# Side-chain replacements in a minibinder against a Glycomyces hotdog domain protein

The target was the A-factor biosynthesis hotdog domain-containing protein from Glycomyces.

Target sequence: MSISSRTVIVVGVRFKGFSSEHPDVMTISQILEELQTGMHGTEGGTIRLRPGQGLTAADWERLEAVVVRVGVAHRMHLDPFATEPLGTAEVHKRLPSNALVAALHSTEPGVFRAALRIHNDNELLLDHQTGQHVQGMVVVEAARQMFLAVTERYYVAPERRGGYYFVINSMKTTFENFLFPLAAEIEYRVTEAAVGDPTRLRFAAEIGVHQGGRRCALTEVSFTAFESELIEGKEHRRATDAVSHESRLHAGVGAGA

Starting binder sequence: MELEFTIHPNDTKEELEEMKEKLEEKLEELKKKNPDDPDTRIQIEFVKWQIEVIENFLLIMDD

Backbone model:
Amino acid sequence: MSISSRTVIVVGVRFKGFSSEHPDVMTISQILEELQTGMHGTEGGTIRLRPGQGLTAADWERLEAVVVRVGVAHRMHLDPFATEPLGTAEVHKRLPSNALVAALHSTEPGVFRAALRIHNDNELLLDHQTGQHVQGMVVVEAARQMFLAVTERYYVAPERRGGYYFVINSMKTTFENFLFPLAAEIEYRVTEAAVGDPTRLRFAAEIGVHQGGRRCALTEVSFTAFESELIEGKEHRRATDAVSHESRLHAGVGAGA
Amino acid sequence: MELEFTIHPNDTKEELEEMKEKLEEKLEELKKKNPDDPDTRIQIEFVKWQIEVIENFLLIMDD
Repeated sequence: MSISSRTVIVVGVRFKGFSSEHPDVMTISQILEELQTGMHGTEGGTIRLRPGQGLTAADWERLEAVVVRVGVAHRMHLDPFATEPLGTAEVHKRLPSNALVAALHSTEPGVFRAALRIHNDNELLLDHQTGQHVQGMVVVEAARQMFLAVTERYYVAPERRGGYYFVINSMKTTFENFLFPLAAEIEYRVTEAAVGDPTRLRFAAEIGVHQGGRRCALTEVSFTAFESELIEGKEHRRATDAVSHESRLHAGVGAGA
Repeated sequence: MELEFTIHPNDTKEELEEMKEKLEEKLEELKKKNPDDPDTRIQIEFVKWQIEVIENFLLIMDD
């Protein structure tokens, strides 16, 4: 007798067009509805649930709770959901939904890996993911978030984290294969690290996005981290100069422009 | 497809401000195109990103 086993990839609702074309891909809404109506309770064998893109930890916890509540936990097994989301400060975003990097870790000196994590409500590039022909700004932004996070976590002393202002000197992203709303990994390789002057750190890196054994994109970046106290002084002085100029313009010059 | 941006070490503040102005003009031209074209959308977002990168760089430059 054979025991059937099936893997179902669960995605956020934003990827409904993708799931509708692939019978082993379901949206979180679809699988929750089917569980709650009893549609998954009748066949022998096991189902492995694997997270794709467009999910949060809360979504995965909710799915797990429903699987337990409807009494099918003995045959539906949820893969782990990465438990270390990067904070908004590490990736320089205000909204957690715009963070793209999770589970950042070192694999060897100068080499780091993370999971690509696309929130269902990421504001810009995934609203219009039609036809799978654009890997666009999600890849560019994920590469940016990677170099910020790697640098802050691994190249900056803990007491100085958040104390640097980052600028990009150059960035080139080459799109090599389509990126689908499935699990994907980011690999970061340091190609230059000049950290002898703590007021000005300089780096270069190669950042690959990988899926299904293929590289989907490569970003080559060089960037500089400046000590924030130097920038804060410049910004305050420039703001003071602008206020002074505006005050004199209205008082003495007459014509605005 | 490639997306590429470079600020050269010898670029002056005036040169970066000129780059920013040209990108702002390009952005306005792109906004006049078909908003449903995916290639136009990515170009708009990339130009916005380039403008932000230049603005951040200008903040660190001496007057």

All structures and binding outcomes described here were computed, not measured.

## 1. Position 59

With binder leucine 59 changed to phenylalanine, predicted affinity was roughly maintained, and the starting design remained the reference. The helical leucine lay against target Tyr165, Ile231 and Glu235, and the larger ring also reached Lys234 and Arg238. Binder Leu58 and Met61, however, lost backbone hydrogen bonds to Arg238, possibly offsetting the extra packing.

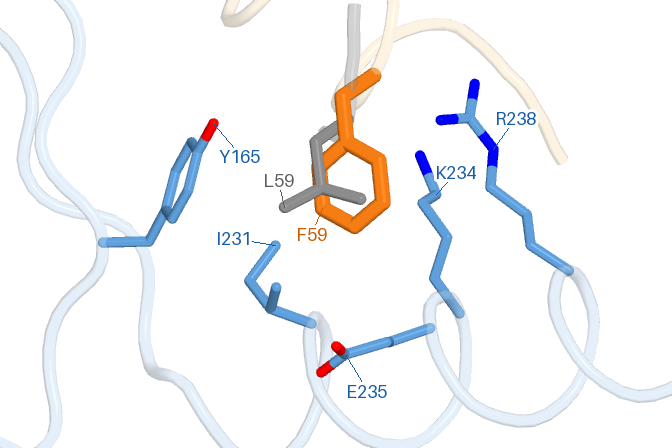
Leucine 59 to phenylalanine near target Tyr165, Ile231 and Arg238, with the old side chain gray, the new one orange and target residues blue. Only one of the repeated predictions is pictured each time, with dashes for its possible hydrogen bonds; some don't hold up in repeat predictions, and the text doesn't count them.

## 2. Positions 45 and 62

Replacing glutamate 45 with valine and aspartate 62 with tyrosine undermined the modelled interaction. In the reference, binder Glu45 only grazed target Met137, while Asp62 formed a salt bridge with target Lys234. The mutant could not be placed reliably, leaving the cause unresolved.

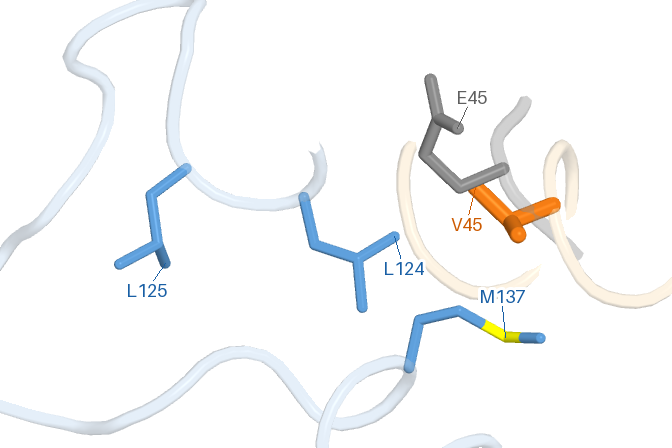
Glutamate 45 to valine near target Leu124, Leu125 and Met137.

## 3. Positions 56 and 57

The mutant combining asparagine 56 to aspartate with phenylalanine 57 to methionine was predicted to bind more loosely than the reference. Both helical positions kept their target partners, Tyr165 and Val167 respectively. Elsewhere, binder Trp49 lost target Met137 and binder Leu59 lost Tyr165, losses that new contacts with target Lys234 and Arg238 apparently did not repay.

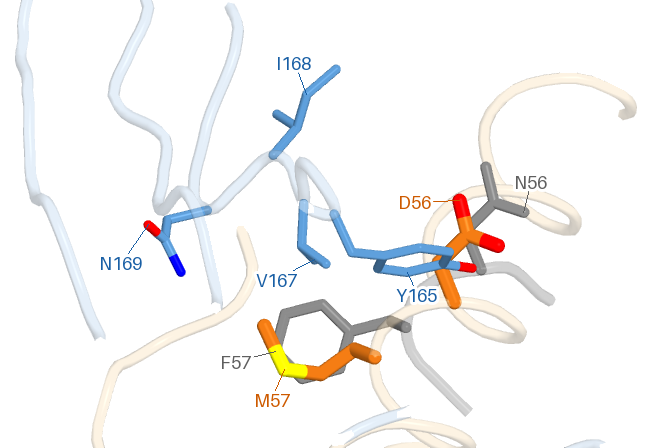
Asparagine 56 to aspartate and phenylalanine 57 to methionine beside target Tyr165 and Val167.

## 4. Positions 59 and 60

Changing leucine 59 to isoleucine and isoleucine 60 to phenylalanine gave much weaker expected binding than the reference. Binder Ile60 had nestled among target Tyr165, Val167, Phe226 and Ile231. A ring may have overfilled this hydrophobic site, although no dependable complex was obtained and the replacements were not separated.

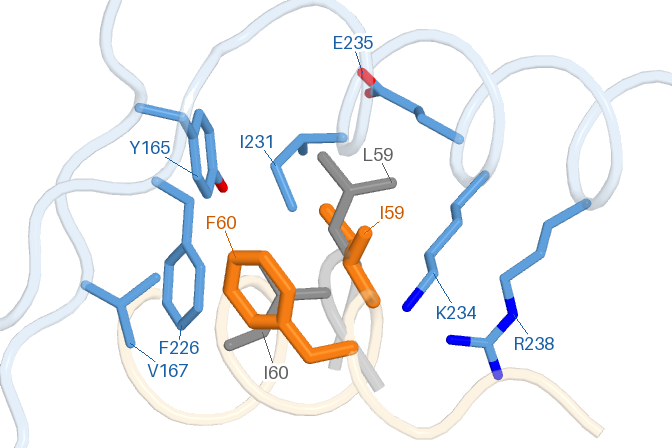
Leucine 59 to isoleucine and isoleucine 60 to phenylalanine near target Tyr165, Phe226 and Ile231.

## 5. Positions 4 and 60

Together, glutamate 4 to isoleucine and isoleucine 60 to tyrosine pushed predicted binding sharply downward. Glu4, on the binder's strand, had rested against target Lys172. The mutant's placement was uncertain, but this further result with a ring at position 60 was consistent with limited room there.

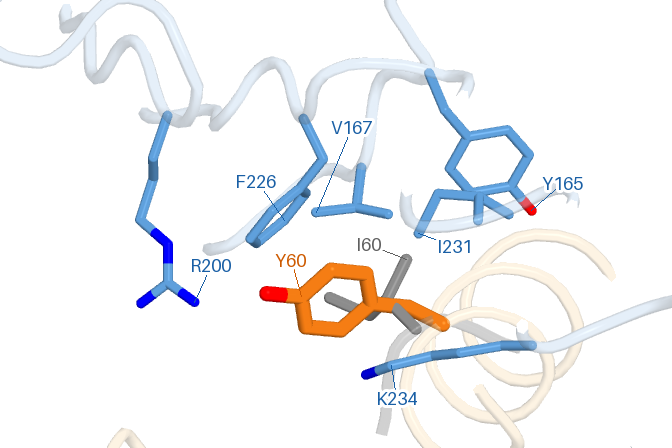
Isoleucine 60 to tyrosine, laid onto the reference pose, near target Tyr165, Val167, Phe226 and Ile231.

## 6. Positions 4 and 7

With glutamate 4 changed to aspartate and isoleucine 7 to valine, computed affinity decreased greatly, and no reliable binding mode emerged. Binder Ile7 had paired with target Asn169 through backbone hydrogen bonding, which valine can also provide. The reference contacts did not explain why these conservative shortenings cost so much.

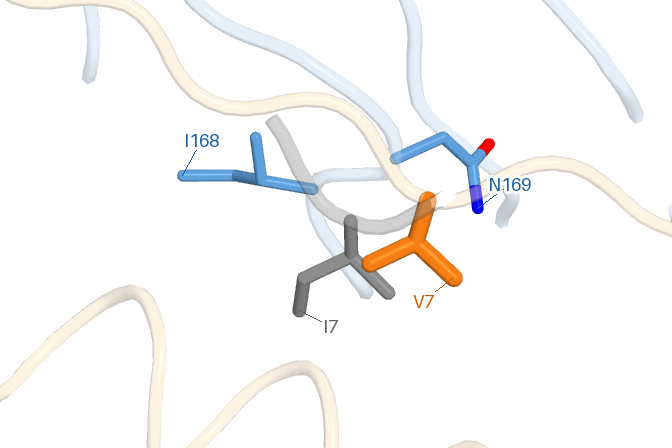
Isoleucine 7 to valine beside target Ile168 and Asn169.

## 7. Positions 42 and 49

Replacing isoleucine 42 with leucine and tryptophan 49 with phenylalanine reinforced the predicted interaction, and this mutant became the reference. On the binder's helix, Leu42 stayed against target Gly136 and Met137. Phe49 kept the tryptophan's partners, target Met137, Val140, Ile168 and Met171, and added Arg144. Binder Phe5 now also touched Ile168 and Met171. The smaller ring may have let strand and helix settle together on this hydrophobic patch, though neither replacement was tested alone.

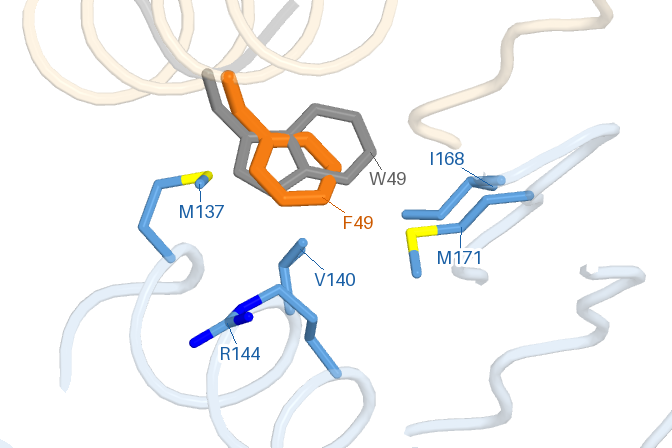
Tryptophan 49 to phenylalanine among target Met137, Val140, Arg144, Ile168 and Met171.

## 8. Position 5

Phenylalanine 5 to tyrosine was predicted to bind far more loosely than the reference. Binder Phe5 had lain against target Ile168 and Met171, pairing with the latter's backbone. The mutant yielded no trustworthy complex. Since only a hydroxyl was added, this nonpolar site probably lacked the space or a hydrogen-bonding partner for it.

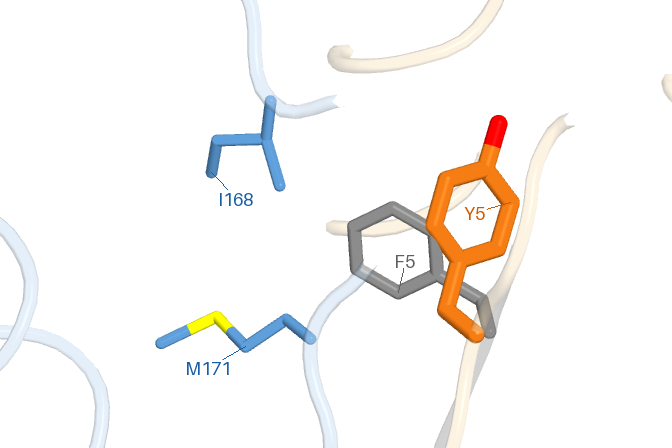
Phenylalanine 5 to tyrosine beside target Ile168 and Met171.

## 9. Position 57

The phenylalanine 57 to histidine mutant was expected to bind more strongly and became the reference. Histidine preserved the packing against target Val167 and added a hydrogen bond to the backbone of target Ile168. A ring able to satisfy a polar group on the target's strand plausibly outweighed the loss of a backbone hydrogen bond between binder Asn56 and target Tyr165.

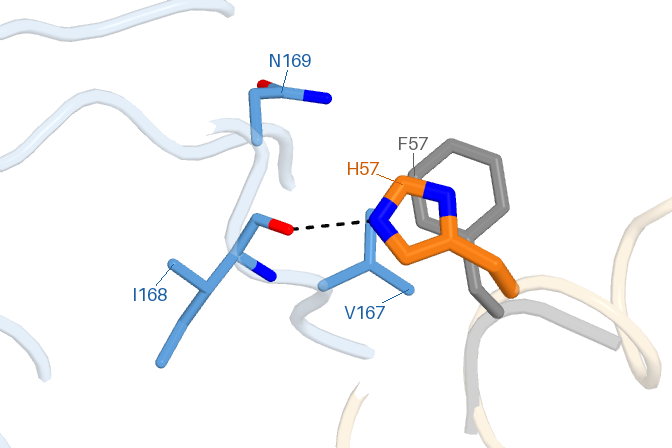
Phenylalanine 57 to histidine beside target Val167, Ile168 and Asn169.

## 10. Position 1

Methionine 1 to threonine left predicted binding essentially where it was, and the reference stood. Threonine retained the backbone pairing with target Phe175 and also leaned against that residue. The main chain seemed to matter more than the side chain at this end of the strand.

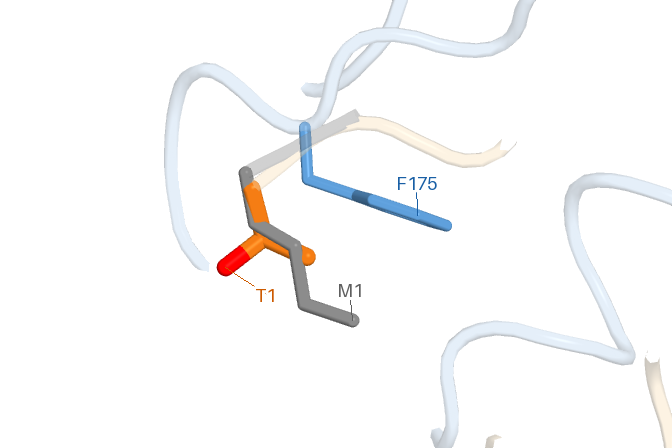
Methionine 1 to threonine beside target Phe175.

## 11. Positions 41 and 61

With arginine 41 changed to asparagine and methionine 61 to tyrosine, modelled affinity was about the same, so neither was kept. Binder Arg41 had touched and hydrogen-bonded to His128 in a target loop, whereas the shorter asparagine made no lasting contact. Position 61 kept its backbone hydrogen bond to target Arg238. The His128 contact appeared dispensable, although new packing on target Phe175 may have compensated.

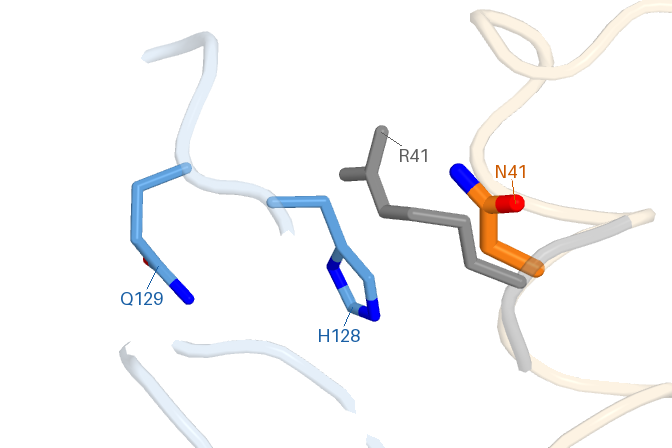
Arginine 41 to asparagine near target His128 and Gln129.

## 12. Positions 9 and 56

Replacing proline 9 with aspartate and asparagine 56 with glutamine strengthened the computed interaction, making this mutant the reference. The proline, in a binder loop, had no persistent target contact, whereas aspartate formed a salt bridge with target Arg202. Gln56 still lay against target Tyr165 but lacked asparagine's hydrogen bond, and binder Phe49 lost target Met137. The new charge pair was the likelier source of the gain, but was not isolated.

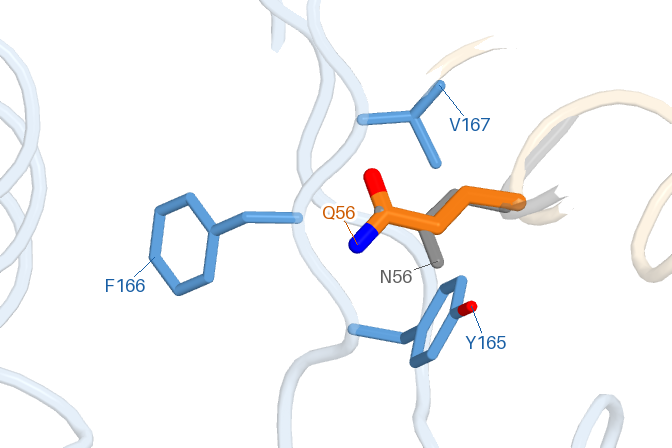
Asparagine 56 to glutamine beside target Tyr165, Phe166 and Val167.

## 13. Positions 4 and 42

The mutant carrying glutamate 4 to methionine and leucine 42 to aspartate was predicted to be much looser than the reference and could not be positioned with confidence. Binder Leu42 had covered target Gly136, Met137 and Phe175. Burying a carboxylate against that nonpolar surface would probably be costly, though the replacement beside target Lys172 may also have contributed.

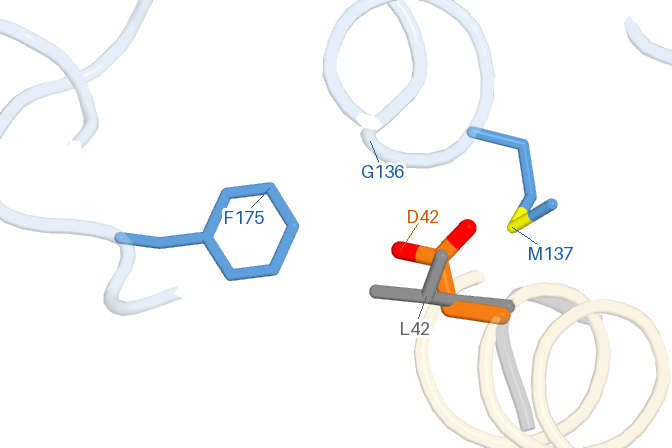
Leucine 42 to aspartate, laid onto the reference pose, near target Gly136, Met137 and Phe175.

## 14. Positions 7 and 46

Changing isoleucine 7 to threonine and phenylalanine 46 to tyrosine gave far weaker expected binding than the reference. Thr7 kept its strand pairing and added a hydrogen bond to the backbone of target Asn169, while Tyr46 touched target Val140 as well as Met137. Binder Phe5, however, lost its packing against target Ile168 and Met171. The added polarity may have disturbed this hydrophobic cluster, outweighing the local gains.

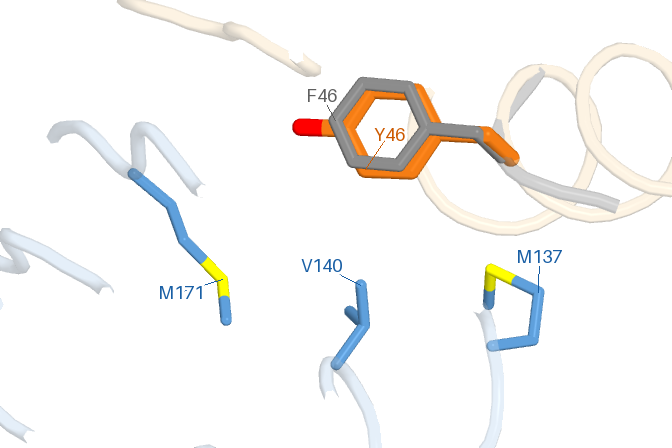
Phenylalanine 46 to tyrosine near target Met137, Val140 and Met171.

## 15. Position 34

Asparagine 34 to aspartate moved predicted binding in neither direction and was not retained. Neither residue engaged the target steadily from this binder loop. Binder Glu45 came near the similarly charged target Asp127, without evident penalty.

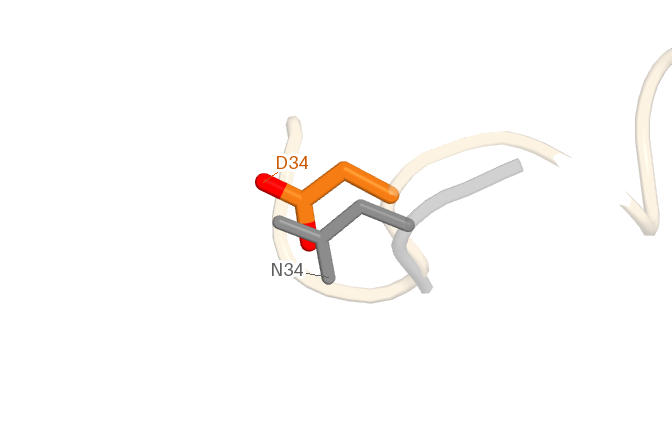
Asparagine 34 to aspartate, with no target residue close enough to be drawn.

## 16. Positions 4 and 62

With glutamate 4 changed to asparagine and aspartate 62 to glutamine, predicted affinity held roughly level, and the reference was unchanged. Binder Asn4 still contacted target Lys172, and Gln62, like the aspartate in the reference, only brushed target Lys234. Neither negative charge appeared essential.

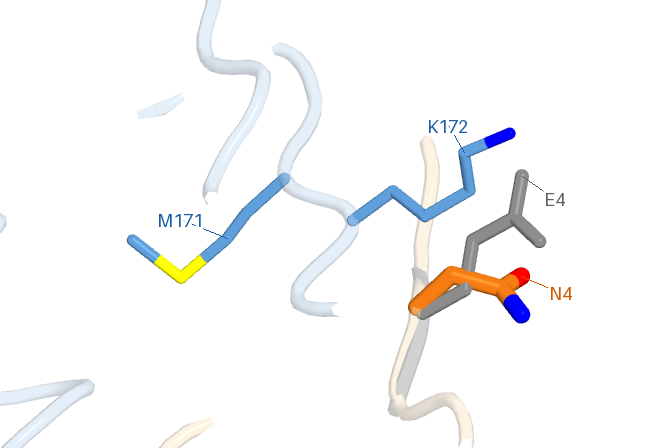
Glutamate 4 to asparagine beside target Met171 and Lys172.

## Final design and preferences of the target

Mutant 12 was the best overall, with a confidently modelled interface and far stronger predicted binding than the starting design. It carried isoleucine 42 to leucine, tryptophan 49 to phenylalanine, phenylalanine 57 to histidine, proline 9 to aspartate and asparagine 56 to glutamine.

Final binder sequence: MELEFTIHDNDTKEELEEMKEKLEEKLEELKKKNPDDPDTRLQIEFVKFQIEVIEQHLLIMDD

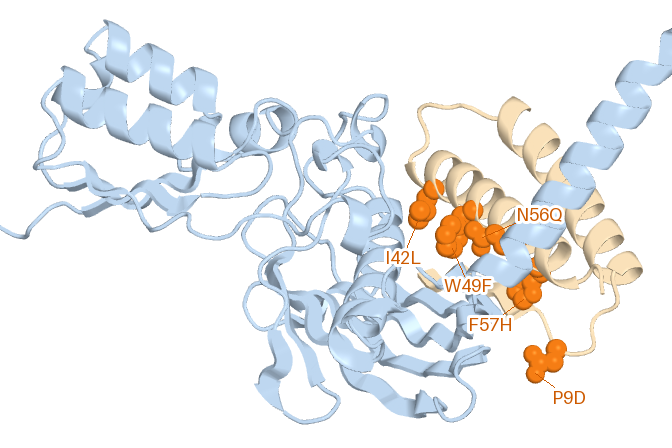
The final complex, with the target pale blue, the binder pale orange and side chains differing from the start as orange spheres.

The predictions favored a binder strand, residues 1 to 7, paired through its backbone with target Asn169 to Phe175. Beside it, nonpolar Phe5, Leu42, Phe46 and Phe49 covered the patch around target Met137, Val140, Ile168 and Met171, while Leu59 and Ile60 met the surface around target Tyr165 and Ile231. Polar side chains were favored where they had a partner: histidine at 57 for the target's Ile168 backbone and, less certainly, aspartate at 9 for target Arg202. Binder positions 1, 34, 41, 59 and 61 tolerated some change.

The predictions argued most directly against tyrosine at binder position 5. On the evidence of paired replacements, they also disfavored aspartate at 42, tyrosine at 46, smaller residues in place of Ile7 and aromatic rings in place of Ile60.